The target is a bacterial glutathione-dependent thiol reductase.

Target sequence: MKNTTSVCRIFGIKNCDTMKKARAWLDAHQIAYEFHDYRQDGADTELLSEFARHIDWTLLLNKRGTTWRQLDKTEQDAVTDAQSAIRLMSEKPALIKRPVLVSADGRYHLGFKADDYQQFFSLPA

Starting minibinder sequence: GINEEDYTPEELEIINDAVDDAIDSWADEHGIEISDDEMDRLRIAILRNLPGSFDAERISAFSTRYLSQ

The two are predicted to dock like this:
């Protein structure tokens, strides 16, 4: 992913508690970022393929929630590689784990924990 | 609570995702691991206690408050 700004980007779903916590942390530490909402701004296969070059697709795919668990067995069994996972995630954004954080220099982090973000941005504890 | 007959499949996905996320976020904040069965029970409890006609933002806020009682 080419980042044409000097700020990081954070990807997820607007109005979920996990995203609120991550964005509040960034705001509290005065870190500039651009937010990308999978539902409003899109989560096409090009974007997800780029994520999968940096994050193991098995980690990116959210199998814990209702969206995965309500798929019938045939649909679940069809997910066997990055490409099949990417197609399904592009159709059902709730299946994409969040947040995905991308620094201006192209480093990736999946999920939110304050300690991880402190390390990611090289901040003192 | 939520009556599933009042919502489209797409709306139900949004509702369930907001509840799922609130449960996971709450568990993580408190250092608690929850099983899939516990997640299902919490989801059902939250959905039963939600006011009707809700958007995802309100569902997230309600779910977090419910779990914190």
């Amino acid at each position: 992913m080419k980042n044409t700004t000097s700020v990081c980007r954070i990807f997820g779903i607007k109005n979920c508690d996990t995203m609120k916590k991550a964005r509040a942390w960034l705001d509290a530490h005065q870190i500039a970022y651009e937010f990308h909402d999978y539902r409003q701004d899109g989560a096409d296969t090009e974007l997800l393929s780029e994520f999968a070059r940096h994050i193991d697709w098995t980690l990116l795919l959210n199998k814990r929630g209702t969206t995965w668990r309500q798929l019938d067995k045939t649909e679940q069994d069809a997910v066997t590689d990055a490409q099949s996972a990417i197609r399904l995630m592009s159709e059902k954004p709730a299946l994409i784990k969040r947040p995905v954080l991308v620094s201006a220099d192209g480093r990736y982090h999946l999920g939110f924990k304050a300690d991880d973000y402190q390390q990611f941005f090289s901040l003192p504890a | 609570g939520i009556n599933e007959e009042d919502y489209t499949p797409e709306e139900l996905e949004i509702i369930n995702d907001a509840v799922d996320d609130a449960i996971d976020s709450w568990a993580d904040e408190h250092g608690i691991e929850i099983s899939d069965d516990e997640m299902d029970r919490l989801r059902i409890a939250i959905l039963r206690n939600l006011p009707g006609s809700f958007d995802a933002e309100r569902i997230s806020a309600f779910s977090t408050r419910y779990l914190s009682q």

All structures and binding effects here are computed, so experiments might show something different.

The first candidate swaps the binder's Asp21 to Ser, Asp36 to Tyr and Ser60 to Leu. Predicted binding is stronger. Leu60 trades a hydrogen bond for packing against the target's Asn15, Cys16, Asp17 and Lys20, and Tyr36 replaces a salt bridge with packing on target Arg64 and Arg69. Ser21 lets go of target Thr18 and Arg98, while binder Glu13 gains a hold on target Arg39, Lys92 and Ala94. The added packing may outweigh the lost polar contacts, and this becomes the best design so far.

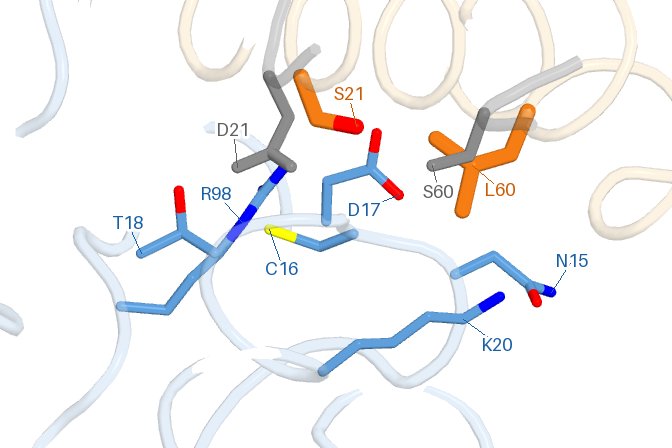
Asp21 to Ser and Ser60 to Leu, with old side chains in gray, new ones in orange and target residues, including Cys16, Asp17 and Arg98, in blue. The close-ups each come from a single predicted structure, whose polar contacts are dashed; a bond that most other predictions lack is treated as absent in the text.

The next candidate changes the binder's Ser21 to Met, Glu57 to Arg and Leu60 to Ser. It is expected to be a much weaker binder. No reliable bound arrangement emerges, so contacts cannot be compared. Losing the leucine's packing or crowding target Cys16 with methionine could each contribute.

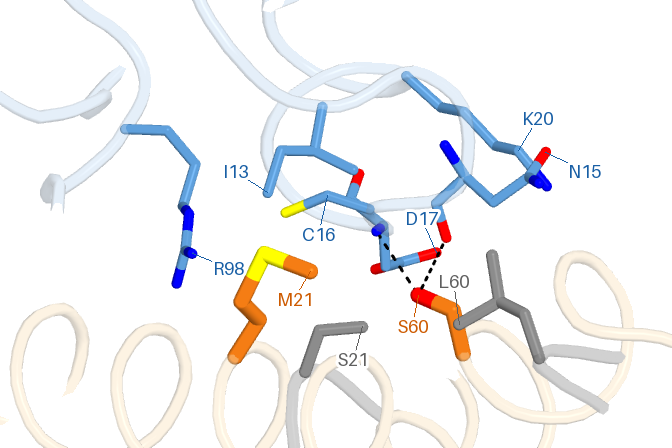
Leu60 to Ser and Ser21 to Met, with target Asn15, Cys16, Asp17 and Lys20.

Swapping the binder's Asp24 to Asn, Met39 to Phe and Thr64 to Arg is predicted to strengthen binding. Asn24 hydrogen-bonds to both the backbone and side chain of target Arg64, whose salt bridge passes to binder Asp28. Phe39 rests against target Arg69, where methionine met target Arg64. The binder's new Arg64 forms a salt bridge with target Asp17, though it also nears the positive target Lys21. Better polar pairing may explain the gain, and all three swaps carry forward.

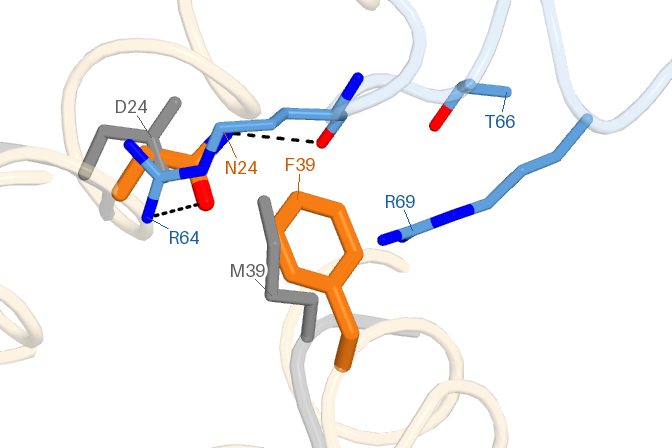
Asp24 to Asn and Met39 to Phe, with target Arg64, Thr66 and Arg69.

In the binder's first helix, Asp17 to Asn is tried alone. Predicted binding is much weaker. The aspartate forms salt bridges with target Arg39 and Arg98, whereas asparagine manages only a hydrogen bond to the latter. Binder Glu13 also slips from target Lys92 and Ala94. Since the two side chains are nearly the same size, negative charge is probably what this spot between arginines needs.

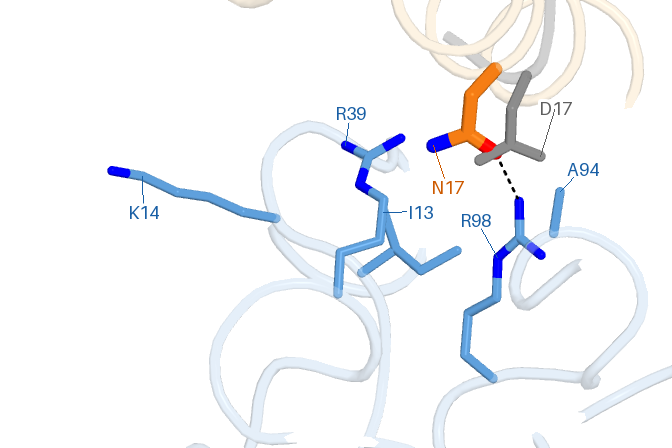
Binder Asp17 to Asn, with target Arg39, Ala94 and Arg98.

A candidate with the binder swaps Glu13 to Gln, Ser25 to Asn and Glu57 to His is computed to be unfavorable. Gln13 still touches target Arg39 but loses the salt bridge, along with the contacts to target Lys92 and Ala94. Asn25 drops a hydrogen bond to target Lys21, and His57 makes no lasting contact. Binder Asp17 also loses its bridge to target Arg98, so poorer charge pairing is a plausible cause.

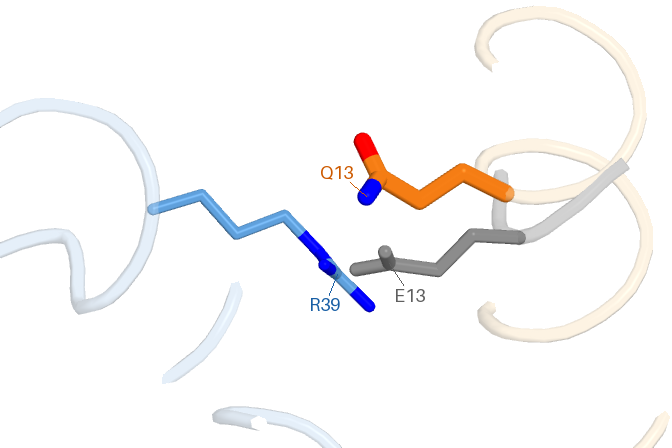
Glu13 to Gln beside target Arg39, with the earlier binder overlaid on the new pose.

Phe39 to Lys, in the binder's second helix, is predicted to weaken binding greatly. Phenylalanine lies against target Arg69, and the lysine version cannot be placed on the target with confidence. Both methionine and phenylalanine allow a bound pose, which suggests that this position suits a nonpolar side chain and that a positive charge is repelled by the target's nearby arginines.

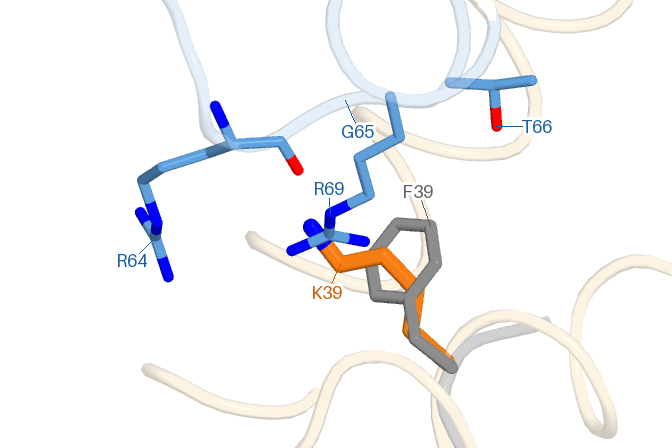
Phe39 to Lys, overlaid on the earlier pose, with target Arg64, Thr66 and Arg69.

Ser53 to Glu, in a binder loop, is computed to be favorable. Neither side chain stays in touch with the target. The binder's Arg64 is no longer close to the like-charged target Lys21, which may help indirectly, but the contacts offer no firm explanation. Glu53 joins the best design so far.

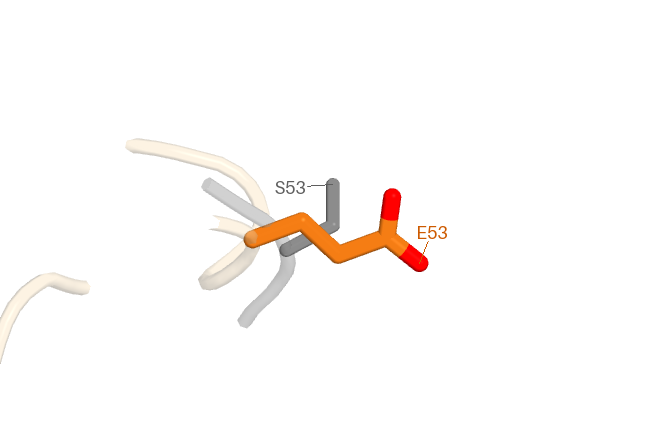
Ser53 to Glu, with no target residue close enough to draw.

With the binder's Asn16 to Tyr, Asp55 to Thr and Ser68 to Asn, predicted binding is weaker. Tyr16 leans on target Thr66 just as asparagine does, and the other two positions have no steady contact before or after. The cost may lie elsewhere: binder Glu13 loses its salt bridge to target Arg39 and its hydrogen bond to target Ala94, and binder Arg64 again approaches target Lys21.

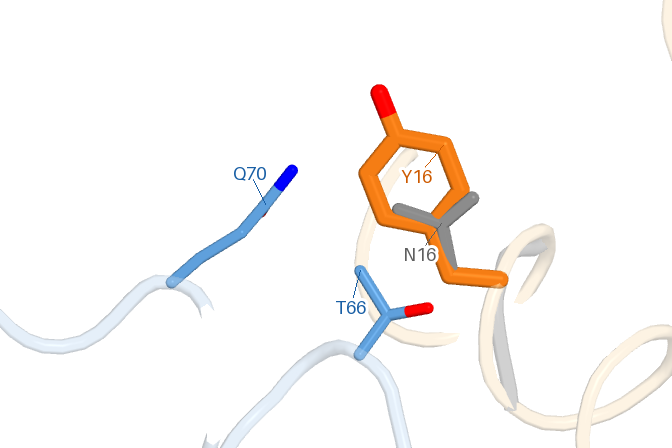
Asn16 to Tyr, with target Thr66 and Gln70.

Thr8 to Ser, in a binder loop, leaves predicted binding about the same. Neither residue engages the target, so the missing methyl group probably matters little. The best design so far keeps Thr8.

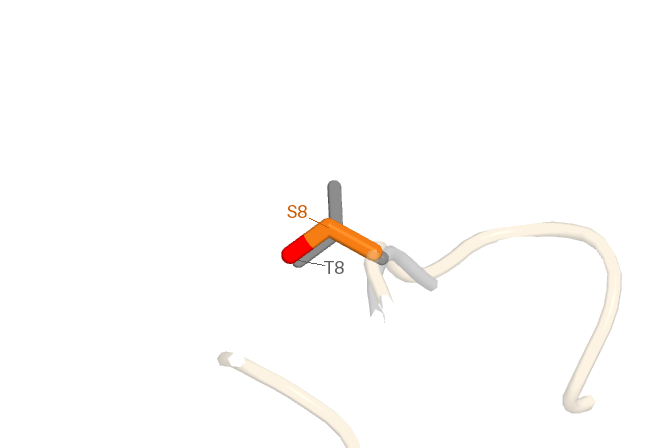
Thr8 to Ser, with no target residue within drawing range.

Another candidate combines the binder's Asn16 to Tyr, Glu29 to Asp and Asp55 to Thr. It is expected to be a weaker binder. Tyr16 now reaches target Gln70 as well as Thr66, and Asp29 keeps the salt bridge to target Lys21 while avoiding target Asp17. Yet binder Glu13 again loses its bridge to target Arg39. Tyr16 and Thr55 only ever appear together, so their effects cannot be separated.

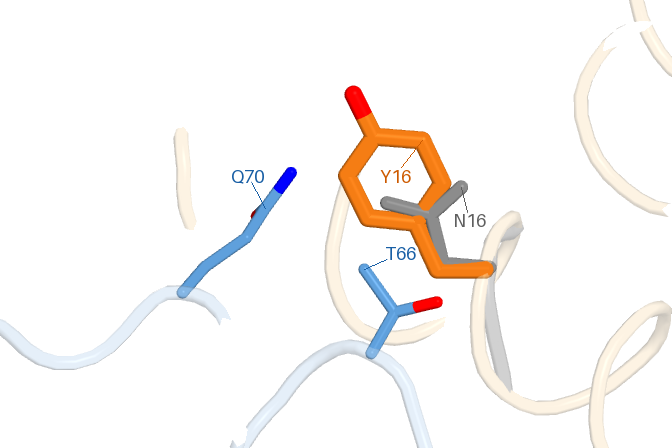
Asn16 to Tyr, shown beside target Thr66 and Gln70.

Changing the binder's Asp17 to Ser, Asp20 to Thr and Leu60 to Gln is computed to be highly unfavorable. The complex is too uncertain to read contacts from. The swaps remove the charge facing target Arg39 and Arg98, replace a hydrogen-bonding partner of target Thr66, and make a hydrophobic contact polar. Given the earlier asparagine result, the lost charge at binder position 17 might be enough by itself.

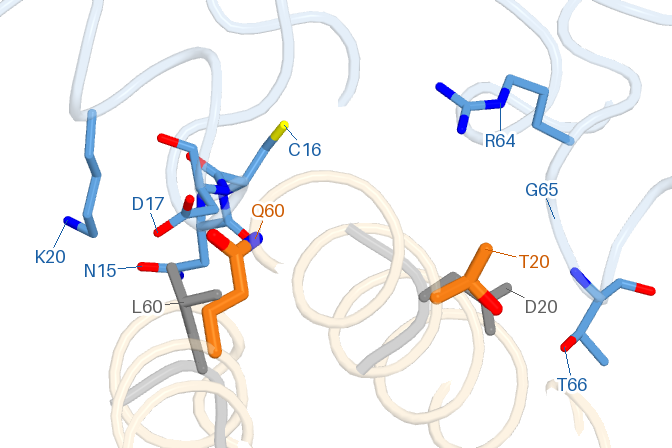
Asp20 to Thr and Leu60 to Gln, overlaid on the earlier pose, with target Cys16, Lys20, Gly65 and Thr66.

Next come the binder's Asp20 to Leu, Ser21 to Trp and Asn24 to Asp. Predicted binding is far weaker, and no dependable pose is found. Leucine cannot reproduce the aspartate's hydrogen bonds to the backbone and side chain of target Thr66, and tryptophan may be too bulky for the space beside target Cys16. The share of each swap is unknown.

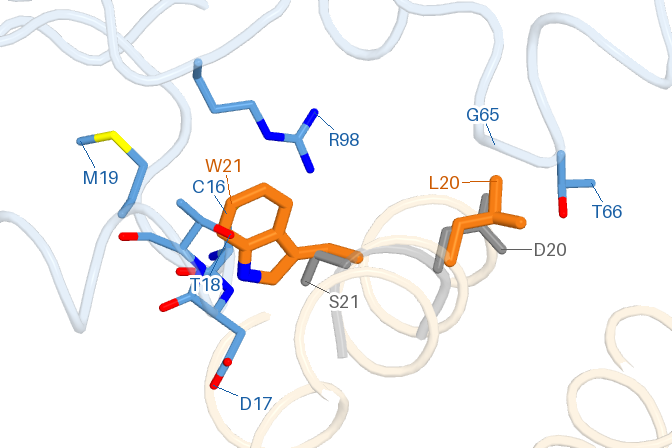
Ser21 to Trp and Asp20 to Leu, overlaid on the earlier pose, with target Cys16, Thr18 and Thr66.

Three binder swaps restore starting residues: Ser21 to Asp, Asn24 to Asp and Arg64 to Thr. Together they are predicted to weaken binding sharply. Asp21 and Asp24 regain salt bridges to target Arg98 and Arg64, respectively, but the asparagine's hydrogen bonds and the bridge from binder Asp28 disappear. Thr64 only grazes target Asp17, and binder Arg43 loses its hydrogen bond to target Thr66. The recovered bridges apparently do not repay these losses.

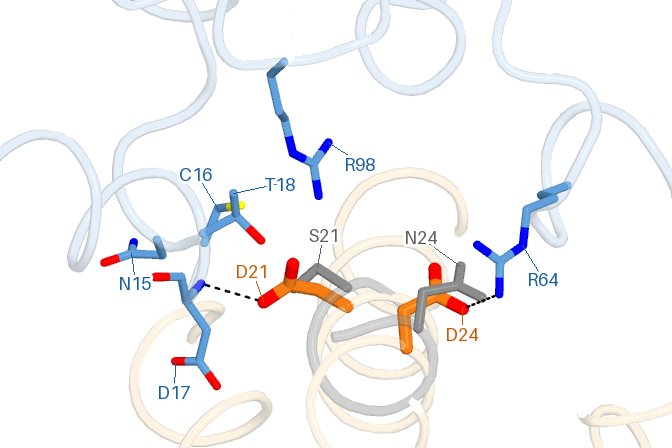
Ser21 to Asp and Asn24 to Asp, with target Cys16, Asp17, Arg64 and Arg98.

The candidate with Arg43 to Ser, in the binder's second helix, is expected to be a much weaker binder. Arginine both packs against and hydrogen-bonds to target Thr66, which serine seems too short to reach. Binder Glu13 also parts from target Arg39 and Lys92. A new salt bridge between binder Asp40 and target Arg69 does not appear to compensate.

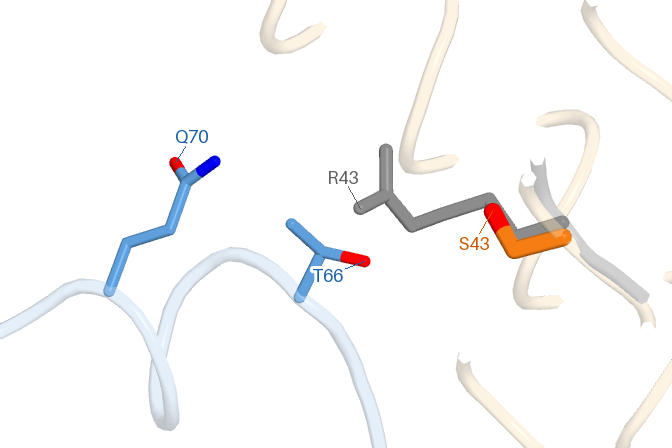
Arg43 to Ser, with target Thr66 and Gln70.

The binder's Asp28 to Leu, Glu57 to Asp and Leu60 to Ile are together computed to be strongly unfavorable. Leu28 gives up the salt bridge to target Arg64 and merely brushes target Phe112 and Lys113. Ile60 no longer reaches target Lys20, although binder Asp57 now pairs with that lysine. Binder Glu13 loses contacts too. Any of these losses could matter, so isoleucine cannot be judged separately.

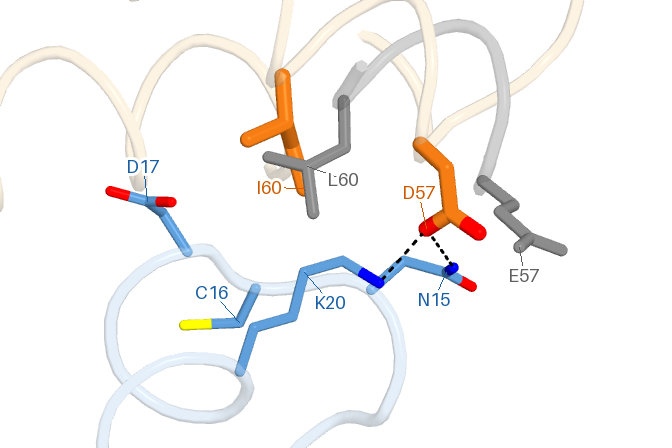
Leu60 to Ile and Glu57 to Asp, with target Asn15, Cys16, Asp17 and Lys20.

For Asn24 to Glu alone, in the binder's first helix, predicted binding is weaker. The longer side chain finds hydrogen bonds to target Asn62 and Gly65 and a salt bridge to target Arg98. However, it abandons the hydrogen bonds to target Arg64, and binder Glu13 leaves target Lys92 and Ala94. The shorter, neutral amide seems to fit better despite the positive surroundings.

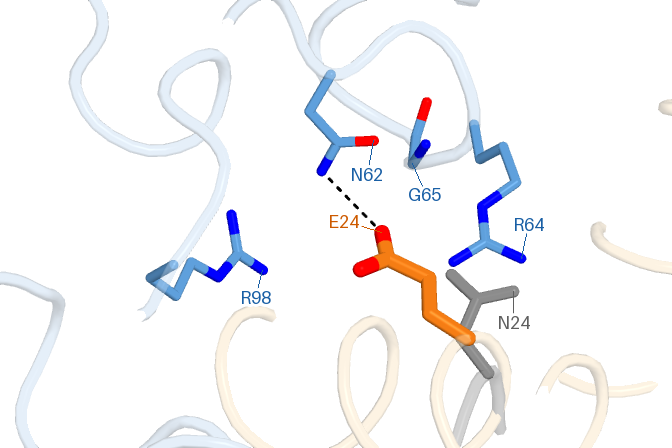
Asn24 to Glu, with target Asn62, Arg64, Gly65 and Arg98.

On its own, the binder's Ser21 to Asp is predicted to weaken binding. Aspartate keeps the serine's contacts and adds a salt bridge to target Arg98, but it also brings negative charge close to target Asp17. Binder Ser25 loses its hydrogen bond to target Lys21, and binder Leu60 its packing on target Asp17. Repulsion and the disturbed neighbors probably cost more than the bridge returns.

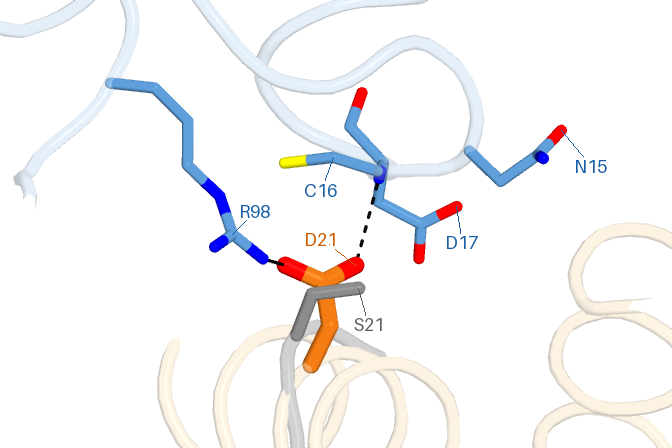
Ser21 to Asp, with target Cys16, Asp17 and Arg98.

Leu60 to Lys, in the binder's third helix, is computed to be very unfavorable. Leucine covers target Asn15, Cys16, Asp17 and Lys20, while the lysine candidate yields no trustworthy pose. A charged group is likely costly to bury there, especially beside another lysine.

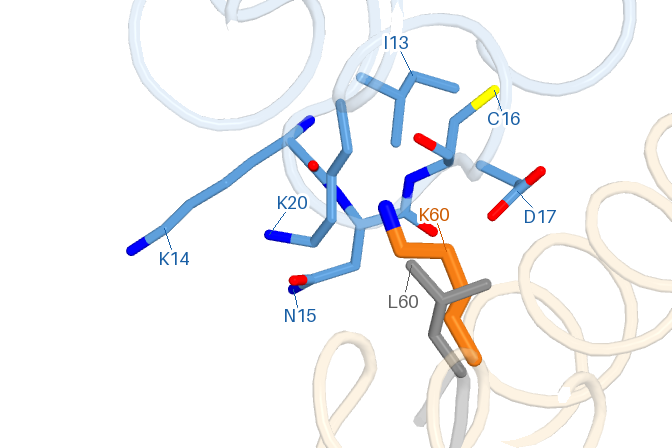
Leu60 to Lys, overlaid on the earlier pose, with target Asn15, Cys16, Asp17 and Lys20.

The best design overall carries Asp21 to Ser, Asp24 to Asn, Asp36 to Tyr, Met39 to Phe, Ser53 to Glu, Ser60 to Leu and Thr64 to Arg. Its interface is modelled with confidence, and its predicted binding is much stronger than that of the starting binder.

Final sequence: GINEEDYTPEELEIINDAVDSAINSWADEHGIEISYDEFDRLRIAILRNLPGEFDAERILAFSRRYLSQ

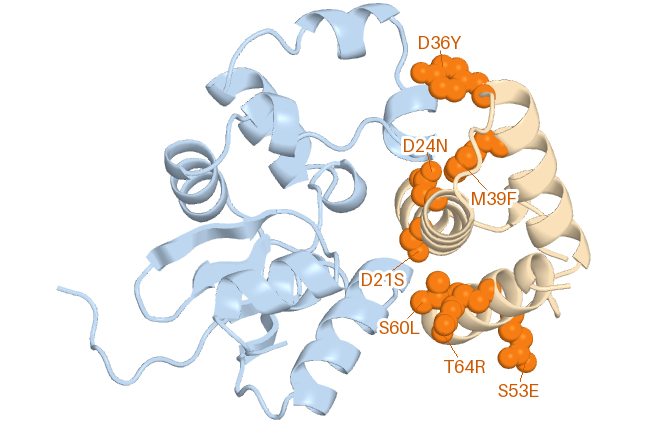
The whole final complex, with the target in pale blue, the binder in pale orange and side chains that differ from the start as orange spheres.

Against this target, the predictions favor a first helix with well-placed acids: binder Asp17 between target Arg39 and Arg98, Glu13 by target Arg39, Asp20 on target Thr66 and Asp28 by target Arg64. Of these, only Asp17 is tested alone, though Glu13 loses contacts in many candidates predicted to be weaker. Among the acids, small neutral polar residues are preferred, namely the binder's Ser21 and Asn24.

On the other helices, the predictions favor hydrophobic Leu60 over the target's Cys16 region, a long Arg43 reaching target Thr66 and a nonpolar residue at binder position 39. The binder's Tyr36 and Arg64 have support only from grouped swaps, and its loop residue Glu53 helps without direct contact. The changes to avoid in the binder are neutralizing Asp17, shortening Arg43, placing lysine at 39 or 60, and adding an acid at 21 or 24, even when it gains a salt bridge.